Q: The target is a bacterial carrier domain-containing protein: MVRMEQIKEQLVFFLQNEIFDSSIRIDPDTDLFETGFDSFSLVKLLVFIEKKYNLRIPEEKLTEDTLRDVNRISELIYAFQKD

The starting binder is a nanobody, numbered sequentially along its chain: QVQLVESGGGLVQPGGSLRLSCAASGITSIYNTMGWYRQAPGKQRELVARSFAAFLTNYADSVKGRFTISRDNDKSTVYLQMNSLKPEDTAVYYCNIVTYDEEEGPVVESWGQGTQVTVSS

Folding the sequences together gives this model.
């Protein structure tokens, strides 16, 4: 089971290095949809989560609020790790 | 390998309606974005509408209020309801998907063959 702070660090690292240009700084509070988060970014993120944490987030839990920033995404991942 | 099949195009008078369908097969991930693009003769292909779940829906300015995208995730099918059609909507309409494909790599984009929509009196 991965700890909350580790999930945040891993998500920030992924977003910063695989999704966003190095000129855009990603913090856990950064609103992802205001920074240009698109279809490719969303799919890449969800696949990363599925493979990294061996879990699949139900579609009904995937909303603009739950995916808005790393804090929200980390809470979602942490909750589903516990089964 | 993902395959997309569009249907529902045709000839219609200005002010008329059409409903396009796009059925996807070969999808290995439940995470995907499906949408519609169009290309008129001599023009570049442009986004018409795109959907991932109910909250990430994008429309071109030229079709807002007239076109509606919807999805049936159980059948991996996306629809485009086109109302109040104008001659300017005449184009080949292409279905598009962005998804993960284990055979071809991480995230890929796939296209259908297109369906002709012609709006003429």
């Amino acid at each position: 089971m991965v700890r909350m702070e580790q999930i945040k660090e891993q998500l920030v690292f992924f977003l910063q290095n695989e999704i966003f240009d190095s000129s855009i700084r990603i913090d856990p509070d950064t609103d992802l949809f205001e920074t240009g988060f698109d279809s490719f970014s969303l799919v890449k993120l969800l696949v990363f989560i599925e493979k990294k944490y061996n879990l699949r987030i139900p579609e009904e839990k995937l909303t603009e609020d739950t995916l808005r920033d790393v804090n929200r995404i980390s809470e979602l991942i942490y909750a589903f790790q516990k089964d | 390998q993902v395959q997309l099949v569009e249907s529902g195009g045709g000839l219609v008078q200005p002010g008329g309606s059409l409903r396009l369908s796009c059925a996807a097969s070969g999808i290995t991930s439940i995470y995907n974005t499906m949408g519609w693009y169009r290309q008129a003769p001599g023009k570049q292909r442009e986004l018409v509408a795109r959907s991932f779940a109910a909250f990430l829906t994008n429309y071109a300015d030229s079709v807002k209020g007239r076109f509606t995208i919807s999805r049936d995730n159980d059948k991996s099918t996306v629809y485009l309801q086109m109302n109040s059609l104008k001659p300017e909507d005449t184009a080949v309409y292409y279905c598009n998907i962005v998804t993960y494909d284990e055979e071809e790599g991480p995230v890929v984009e796939s296209w259908g063959q297109g369906t002709q929509v012609t709006v003429s009196s």

A: Every structure and binding effect discussed here is a computational prediction, not a measurement.

Q: The start has no reliable pose, so its contacts are unknown. Does L56F in CDR2 with Y100M in CDR3 hurt or help binding?

A: Neither, by prediction. This design also lacks a reliable pose, so no contacts explain the result. The start remains the template, the design that further changes are made on.

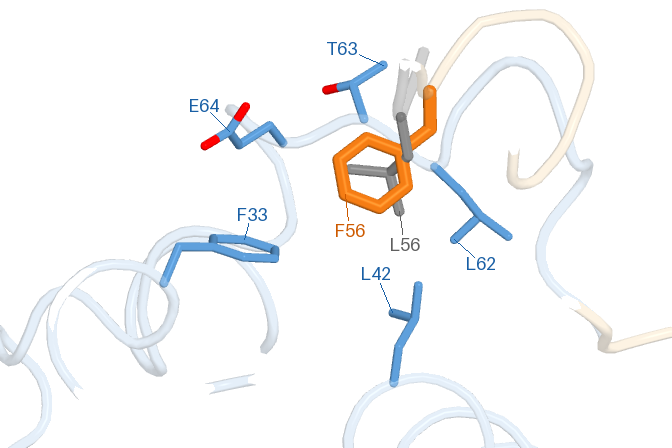
L56F is shown with the old binder overlaid on the new pose, the old side chain gray, the new orange, and target residues including F33, L42 and T63 blue. The close-ups each come from a single predicted structure, whose polar contacts are dashed; only those that persist from model to model count as bonds in the text.

Q: I need a binder at least as good as the template. Does V98K, in CDR3, clear that bar?

A: No, its predicted binding falls short. Lysine may put a charge where a nonpolar group fits better, but the pose is too uncertain to tell.

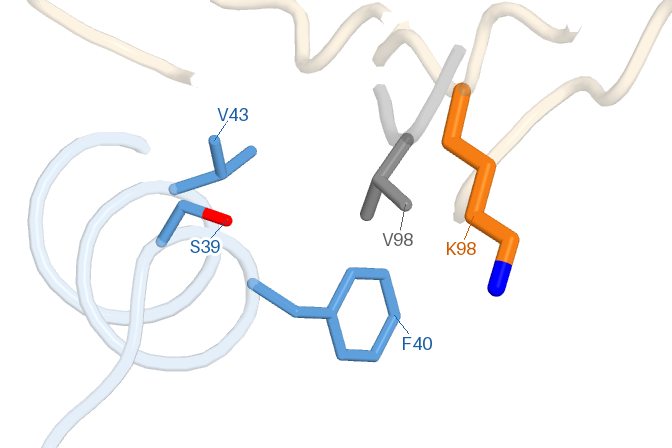
V98K is shown with target S39, F40 and V43.

Q: Can I order S29D, in CDR1, without worrying about losing binding?

A: Yes, predicted binding holds steady. The aspartate forms a salt bridge with target R56, but with no clear benefit, it is not kept.

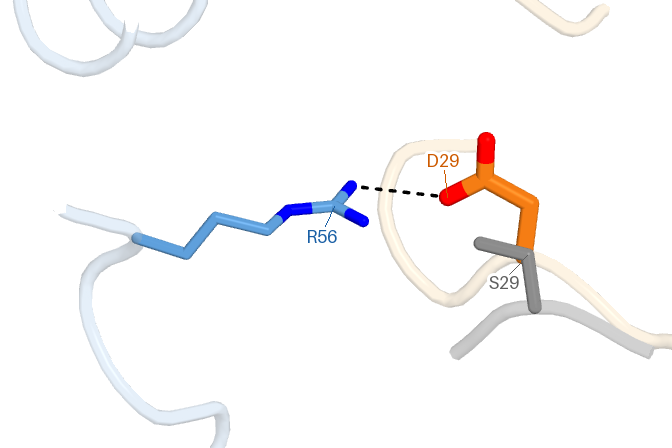
S29D is shown with target R56, the old binder overlaid on the new pose.

Q: True or false: A53S in CDR2 with T99S in CDR3, both at positions without known contacts, changes binding very little.

A: False; predicted binding improves greatly, and this becomes the template. A credible pose emerges, with binder S53 against target E59 and binder S99 grazing target V43. The small polar side chains may help the loops settle, though neither can be credited alone.

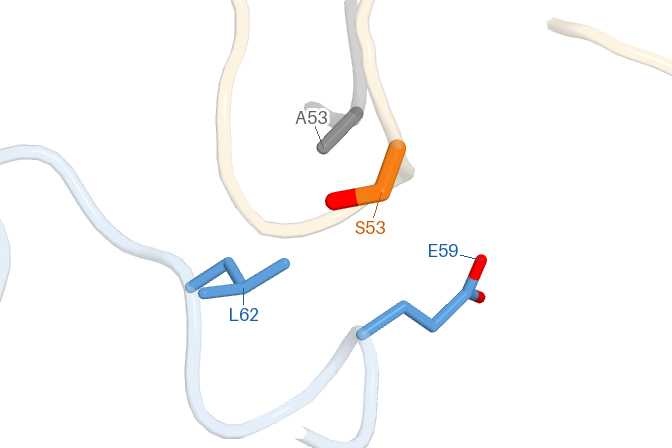
A53S is shown with target E59 and L62.

Q: Binder F55, in CDR2, rests against target E60. Is F55Y going to bind worse?

A: No, far better by prediction, and it joins the template. Tyrosine contacts both E59 and E60 on the target, although binder T33 loses its hydrogen bond to target S39. A ring with a polar hydroxyl probably suits this acidic patch.

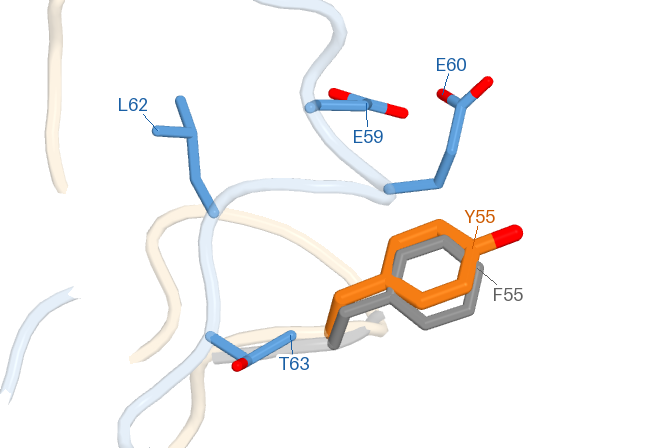
F55Y is shown with target E59, E60, L62 and T63.

Q: Binder Y55 lies on those glutamates, and V107 in CDR3 touches target F40, V43 and K44. Is Y55E with V107G beneficial, detrimental or neutral?

A: Strongly detrimental, as modelled. The pose becomes uncertain. Glutamate may be repelled by the acidic patch, while glycine gives up nonpolar packing; either could be responsible.

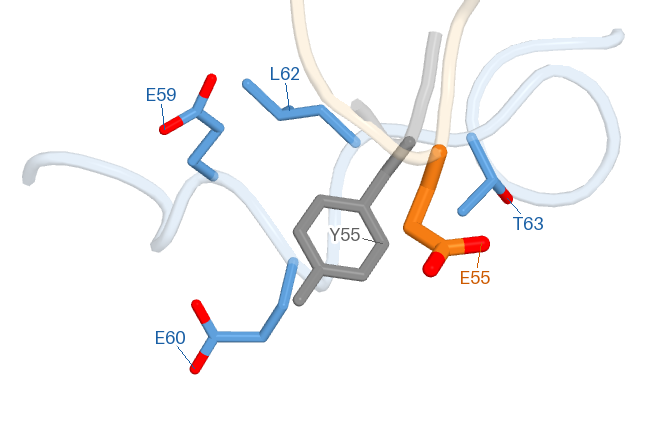
Y55E is shown with target E59, E60, L62 and T63.

Q: Binder Y31 in CDR1 touches target L46 and V47 and hydrogen-bonds to E50; F52 in CDR2 touches target L42, L46 and L62. Does Y31W with F52I hurt or help?

A: It hurts predicted binding badly. Tryptophan keeps the hydrogen bond but shifts its packing from target E50 to L62, which isoleucine does not reach. Despite contacts gained elsewhere, the original rings probably fit this leucine-rich surface better.

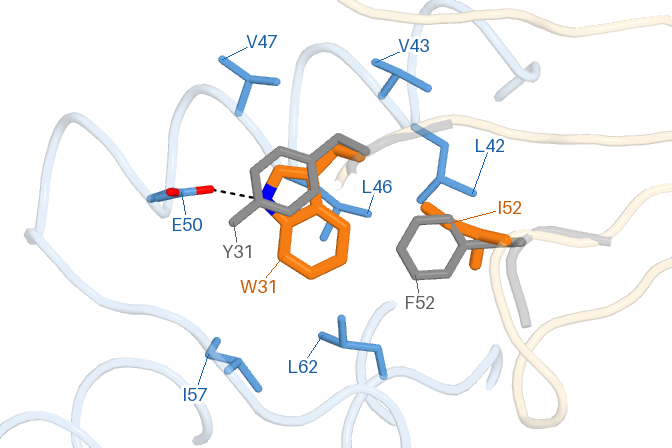
Y31W and F52I are shown with target L42, L46, E50 and L62.

Q: Does Y55W, replacing the tyrosine on target E59 and E60, at least match the template?

A: No, it is predicted to fall far short. No dependable pose remains. Aromatic character alone seems insufficient, and the larger indole may not fit.

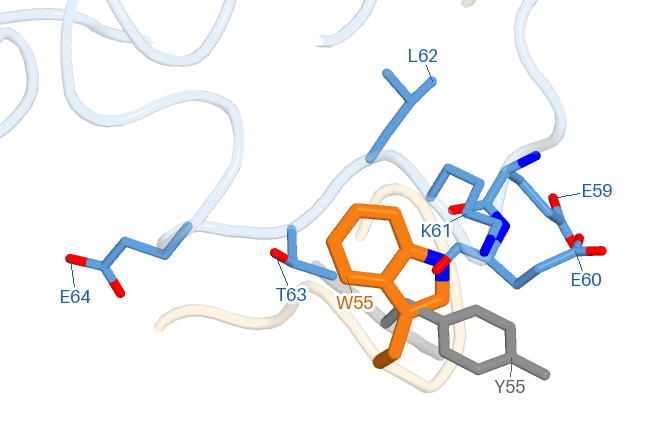
Y55W is overlaid on the earlier pose, with target E59, E60 and K61.

Q: Binder Y100 touches target V47 and hydrogen-bonds to K51. Can I safely order Y100F together with Y55L at the acidic patch?

A: No, expect binding to drop sharply. Phenylalanine keeps target V47 but lacks the hydroxyl for the hydrogen bond, while leucine trades target E59 for T63. Both losses may matter.

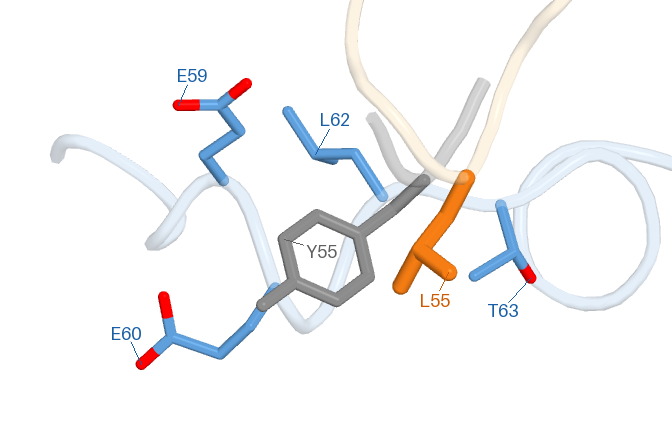
Y55L is shown with target E59, E60, L62 and T63.

Q: Binder L56 sits against target L42, T63 and E64. True or false: L56H changes binding very little.

A: False; computed binding deteriorates greatly. Histidine touches target F33 and T63, losing L42 and E64. Its polar ring is probably a poor substitute for leucine in this partly hydrophobic spot.

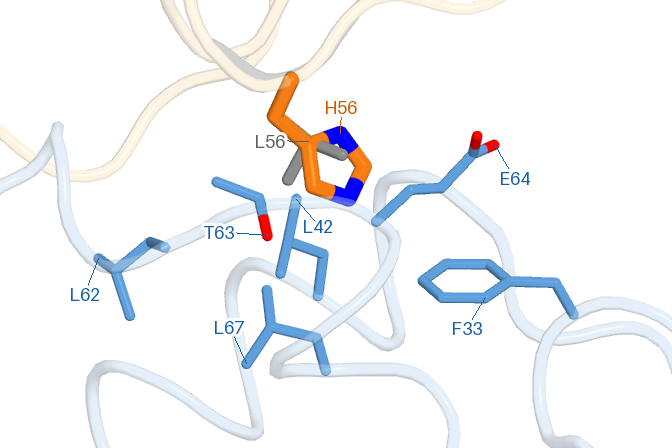
L56H is shown with target F33, L42, T63 and E64.

Q: Binder F52 lies on the target's leucines, and binder V98 on target S39 and F40. Will F52W with V98W bind worse?

A: Yes, far worse by prediction. Both tryptophans keep the same partners, and framework K75 gains a salt bridge to target E59, but binder E109 loses target F40. The extra bulk may crowd the interface.

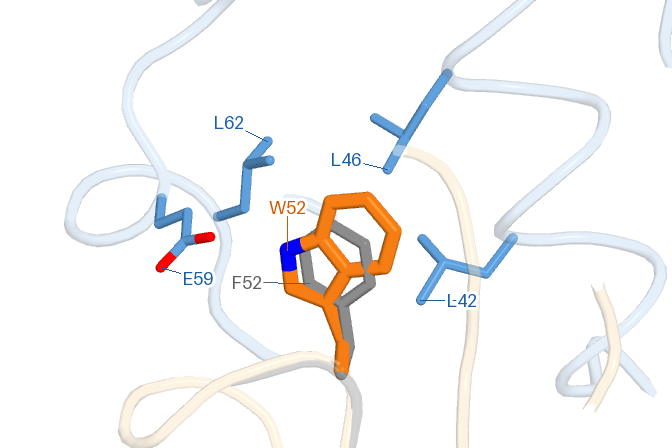
F52W is shown with target L42, L46, E59 and L62.

Q: Choose a label for L56I, replacing the leucine on target L42, T63 and E64: beneficial, detrimental or neutral.

A: Detrimental, as modelled. Isoleucine exchanges target L42 for F33 and L62. Hydrogen bonds to the target backbone appear elsewhere, but binder Y31 loses its bond to target E50, and binder Y55 loses target E59. Branching nearer the backbone may shift the whole fit.

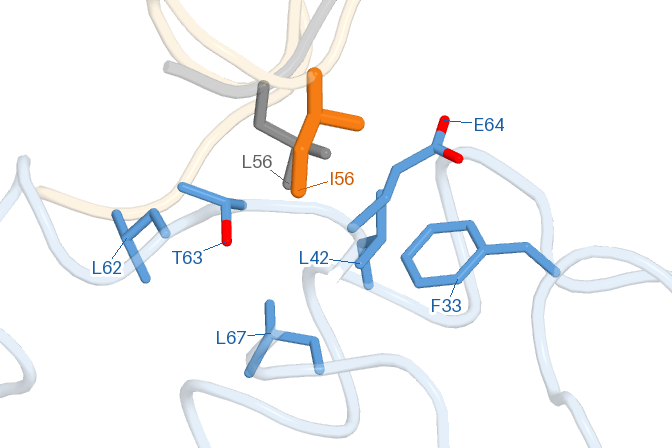
L56I is shown with target F33, L42, L62 and T63.

Q: In CDR3, V107 touches target F40, V43 and K44, and binder E109 also touches F40. Does V107L with E109M hurt or help?

A: It hurts predicted binding severely. Both positions keep their partners, so the contacts do not explain the loss.

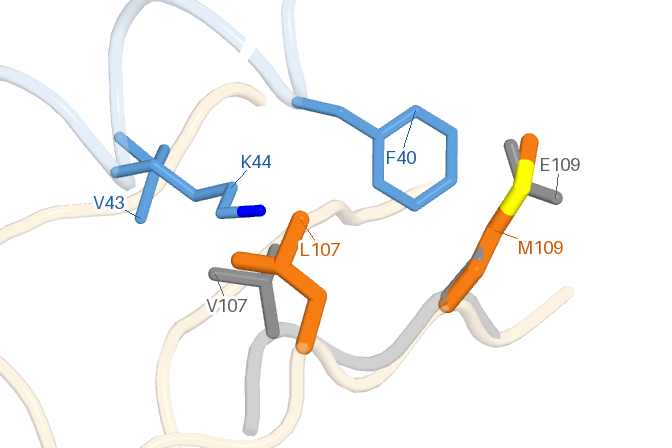
V107L and E109M are shown with target F40, V43 and K44.

Q: Take binder L56, on target L42, T63 and E64, and binder V98, on target S39 and F40. Does L56I with V98A measure up to the template?

A: No, it is predicted to fall far below it. The pose is no longer reliable. The drop exceeds that of L56I alone, suggesting that alanine gives up useful packing.

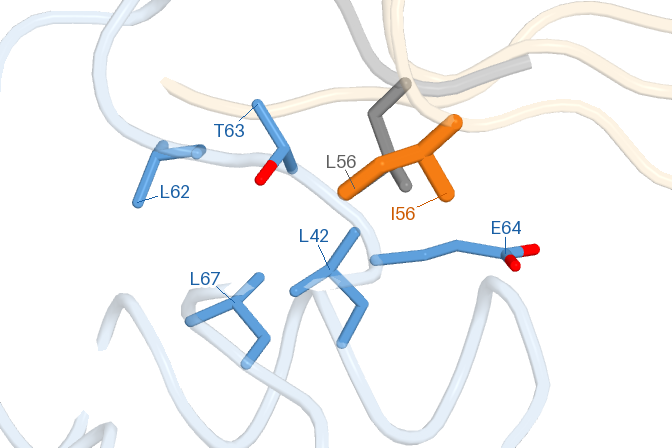
L56I is shown with target L42, L62, T63 and E64.

Q: Binder T33 in CDR1 touches target S39; R50 in CDR2 touches target D38 and hydrogen-bonds to the backbone of target F37. Can I order T33V with R50K without losing binding?

A: Yes, binding is expected to improve, and both changes enter the template. Valine stays on target S39, lysine only brushes D38 and S39, and binder K75 gains a salt bridge to target E59. That bridge may help, but it also appears in the unfavorable double-tryptophan design, so the cause is unclear.

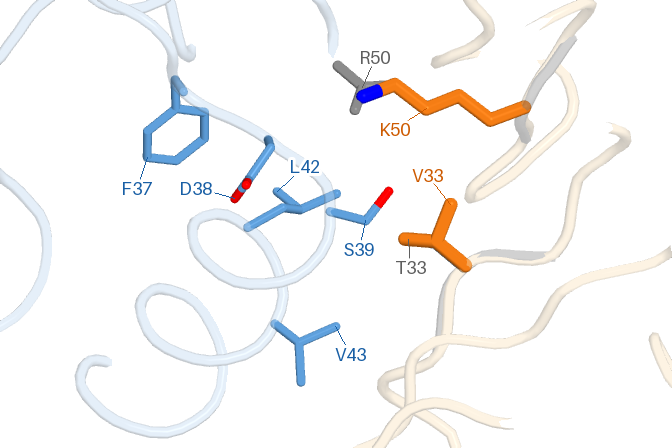
T33V and R50K are shown with target F37, D38 and S39.

Q: Binder Y55 still covers target E59 and E60, and binder L56 target L42, T63 and E64. True or false: Y55V with L56F makes little difference.

A: False; predicted binding deteriorates sharply. Valine merely grazes target L62 and T63, phenylalanine meets target F33, F37, D38, L42 and L67, and binder Y100 loses its hydrogen bond to target K51. The new packing apparently cannot offset what is lost.

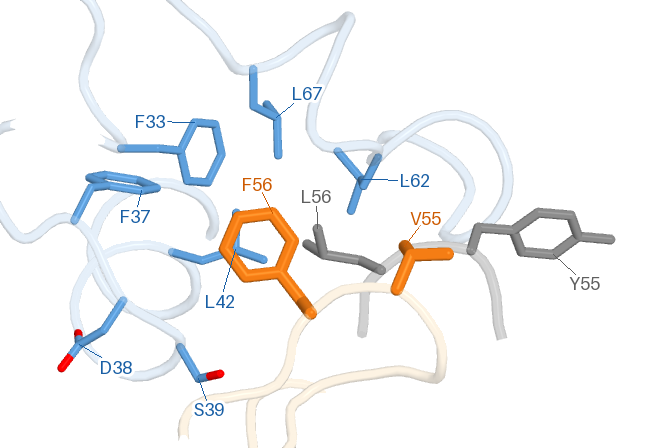
L56F and Y55V are shown with target F33, F37, L42 and L62.

Q: Binder N32 in CDR1 skims target V43, and binder E109 rests on target F40. Will N32L with E109Q bind worse?

A: Yes, much worse in the prediction. The same contacts persist, leaving the drop unexplained.

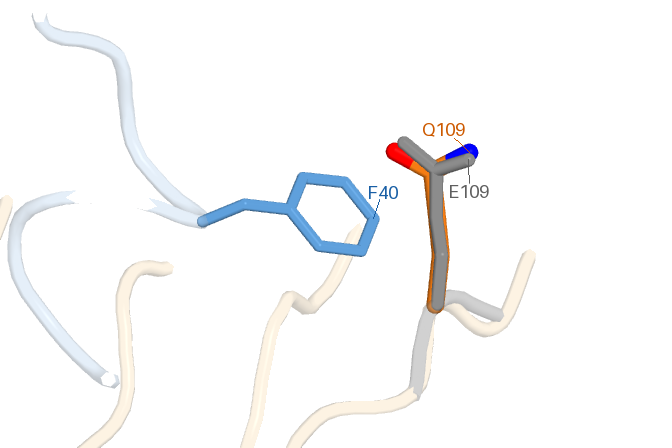
E109Q is shown with target F40.

Q: How would you label N32Q, beside target V43, with Y55L, on target E59 and E60: beneficial, detrimental or neutral?

A: Strongly detrimental to computed binding. Glutamine still skims target V43, while leucine again swaps target E59 for T63. The repeat casts suspicion on Y55L, though it never appears alone.

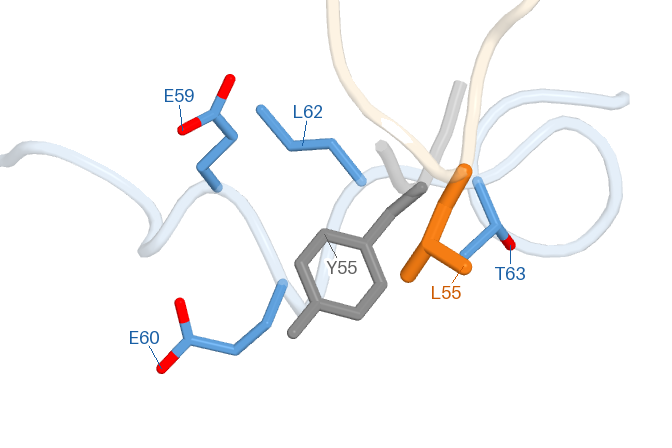
Y55L is shown with target E59, E60, L62 and T63.

Q: Binder K50 brushes target D38 and S39. Does K50R hurt or help when Y55G also removes the ring from the acidic patch?

A: The pair hurts predicted binding. Arginine rests on target D38, and glycine leaves the patch but makes a backbone-to-backbone hydrogen bond with target E64. That bond and a new salt bridge from binder E102 to target K51 may soften the loss.

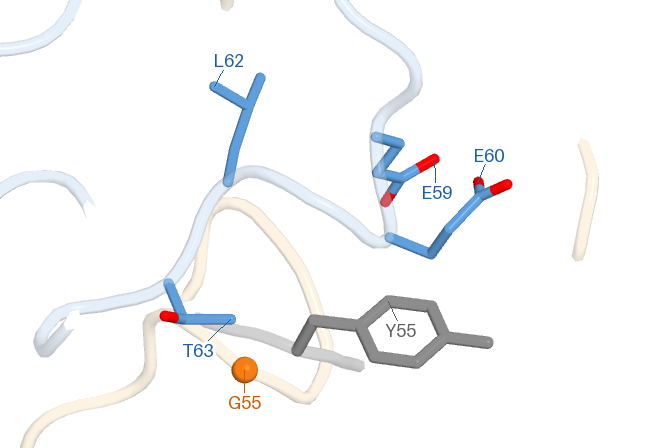
Y55G is shown with target E59, E60, L62 and T63.

Q: Which design is best overall?

A: The one carrying T33V, R50K, A53S, F55Y and T99S, which has a confident pose and is predicted to bind far better than the start: QVQLVESGGGLVQPGGSLRLSCAASGITSIYNVMGWYRQAPGKQRELVAKSFSAYLTNYADSVKGRFTISRDNDKSTVYLQMNSLKPEDTAVYYCNIVSYDEEEGPVVESWGQGTQVTVSS

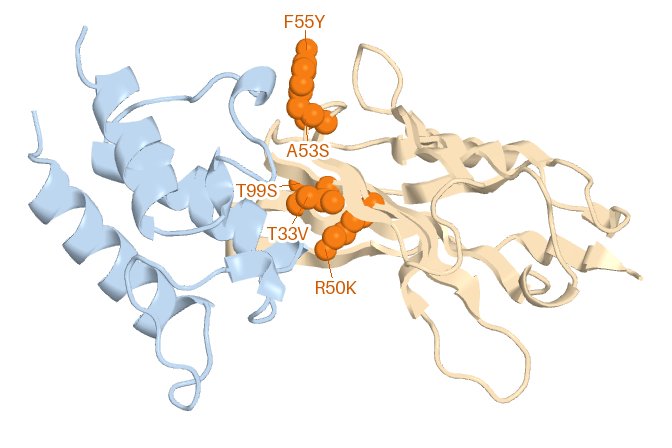
The final complex is shown with the target pale blue, the binder pale orange and side chains that differ from the start as orange spheres.

Q: What does this target want from a binder?

A: The predictions favor closely fitted nonpolar side chains along the target helix spanning S39 to K51. Binder F52 and L56 meet around target L42, while binder V98 and V107, joined by E109, gather at target F40.

They also favor tyrosines beside charged residues, where a ring can pack while offering a hydroxyl: binder Y31 at target E50, Y100 at target K51, and Y55 at target E59 and E60. Position 55 has the clearest evidence, since phenylalanine and tryptophan each fare far worse. Binder serines at 53 and 99 are favored as a pair, as is V33 with K50.

Avoid replacing binder Y55, putting histidine or isoleucine at 56, or putting lysine at 98. Be wary of enlarging side chains that already fit, because extra bulk or new contacts often accompany weaker predicted binding.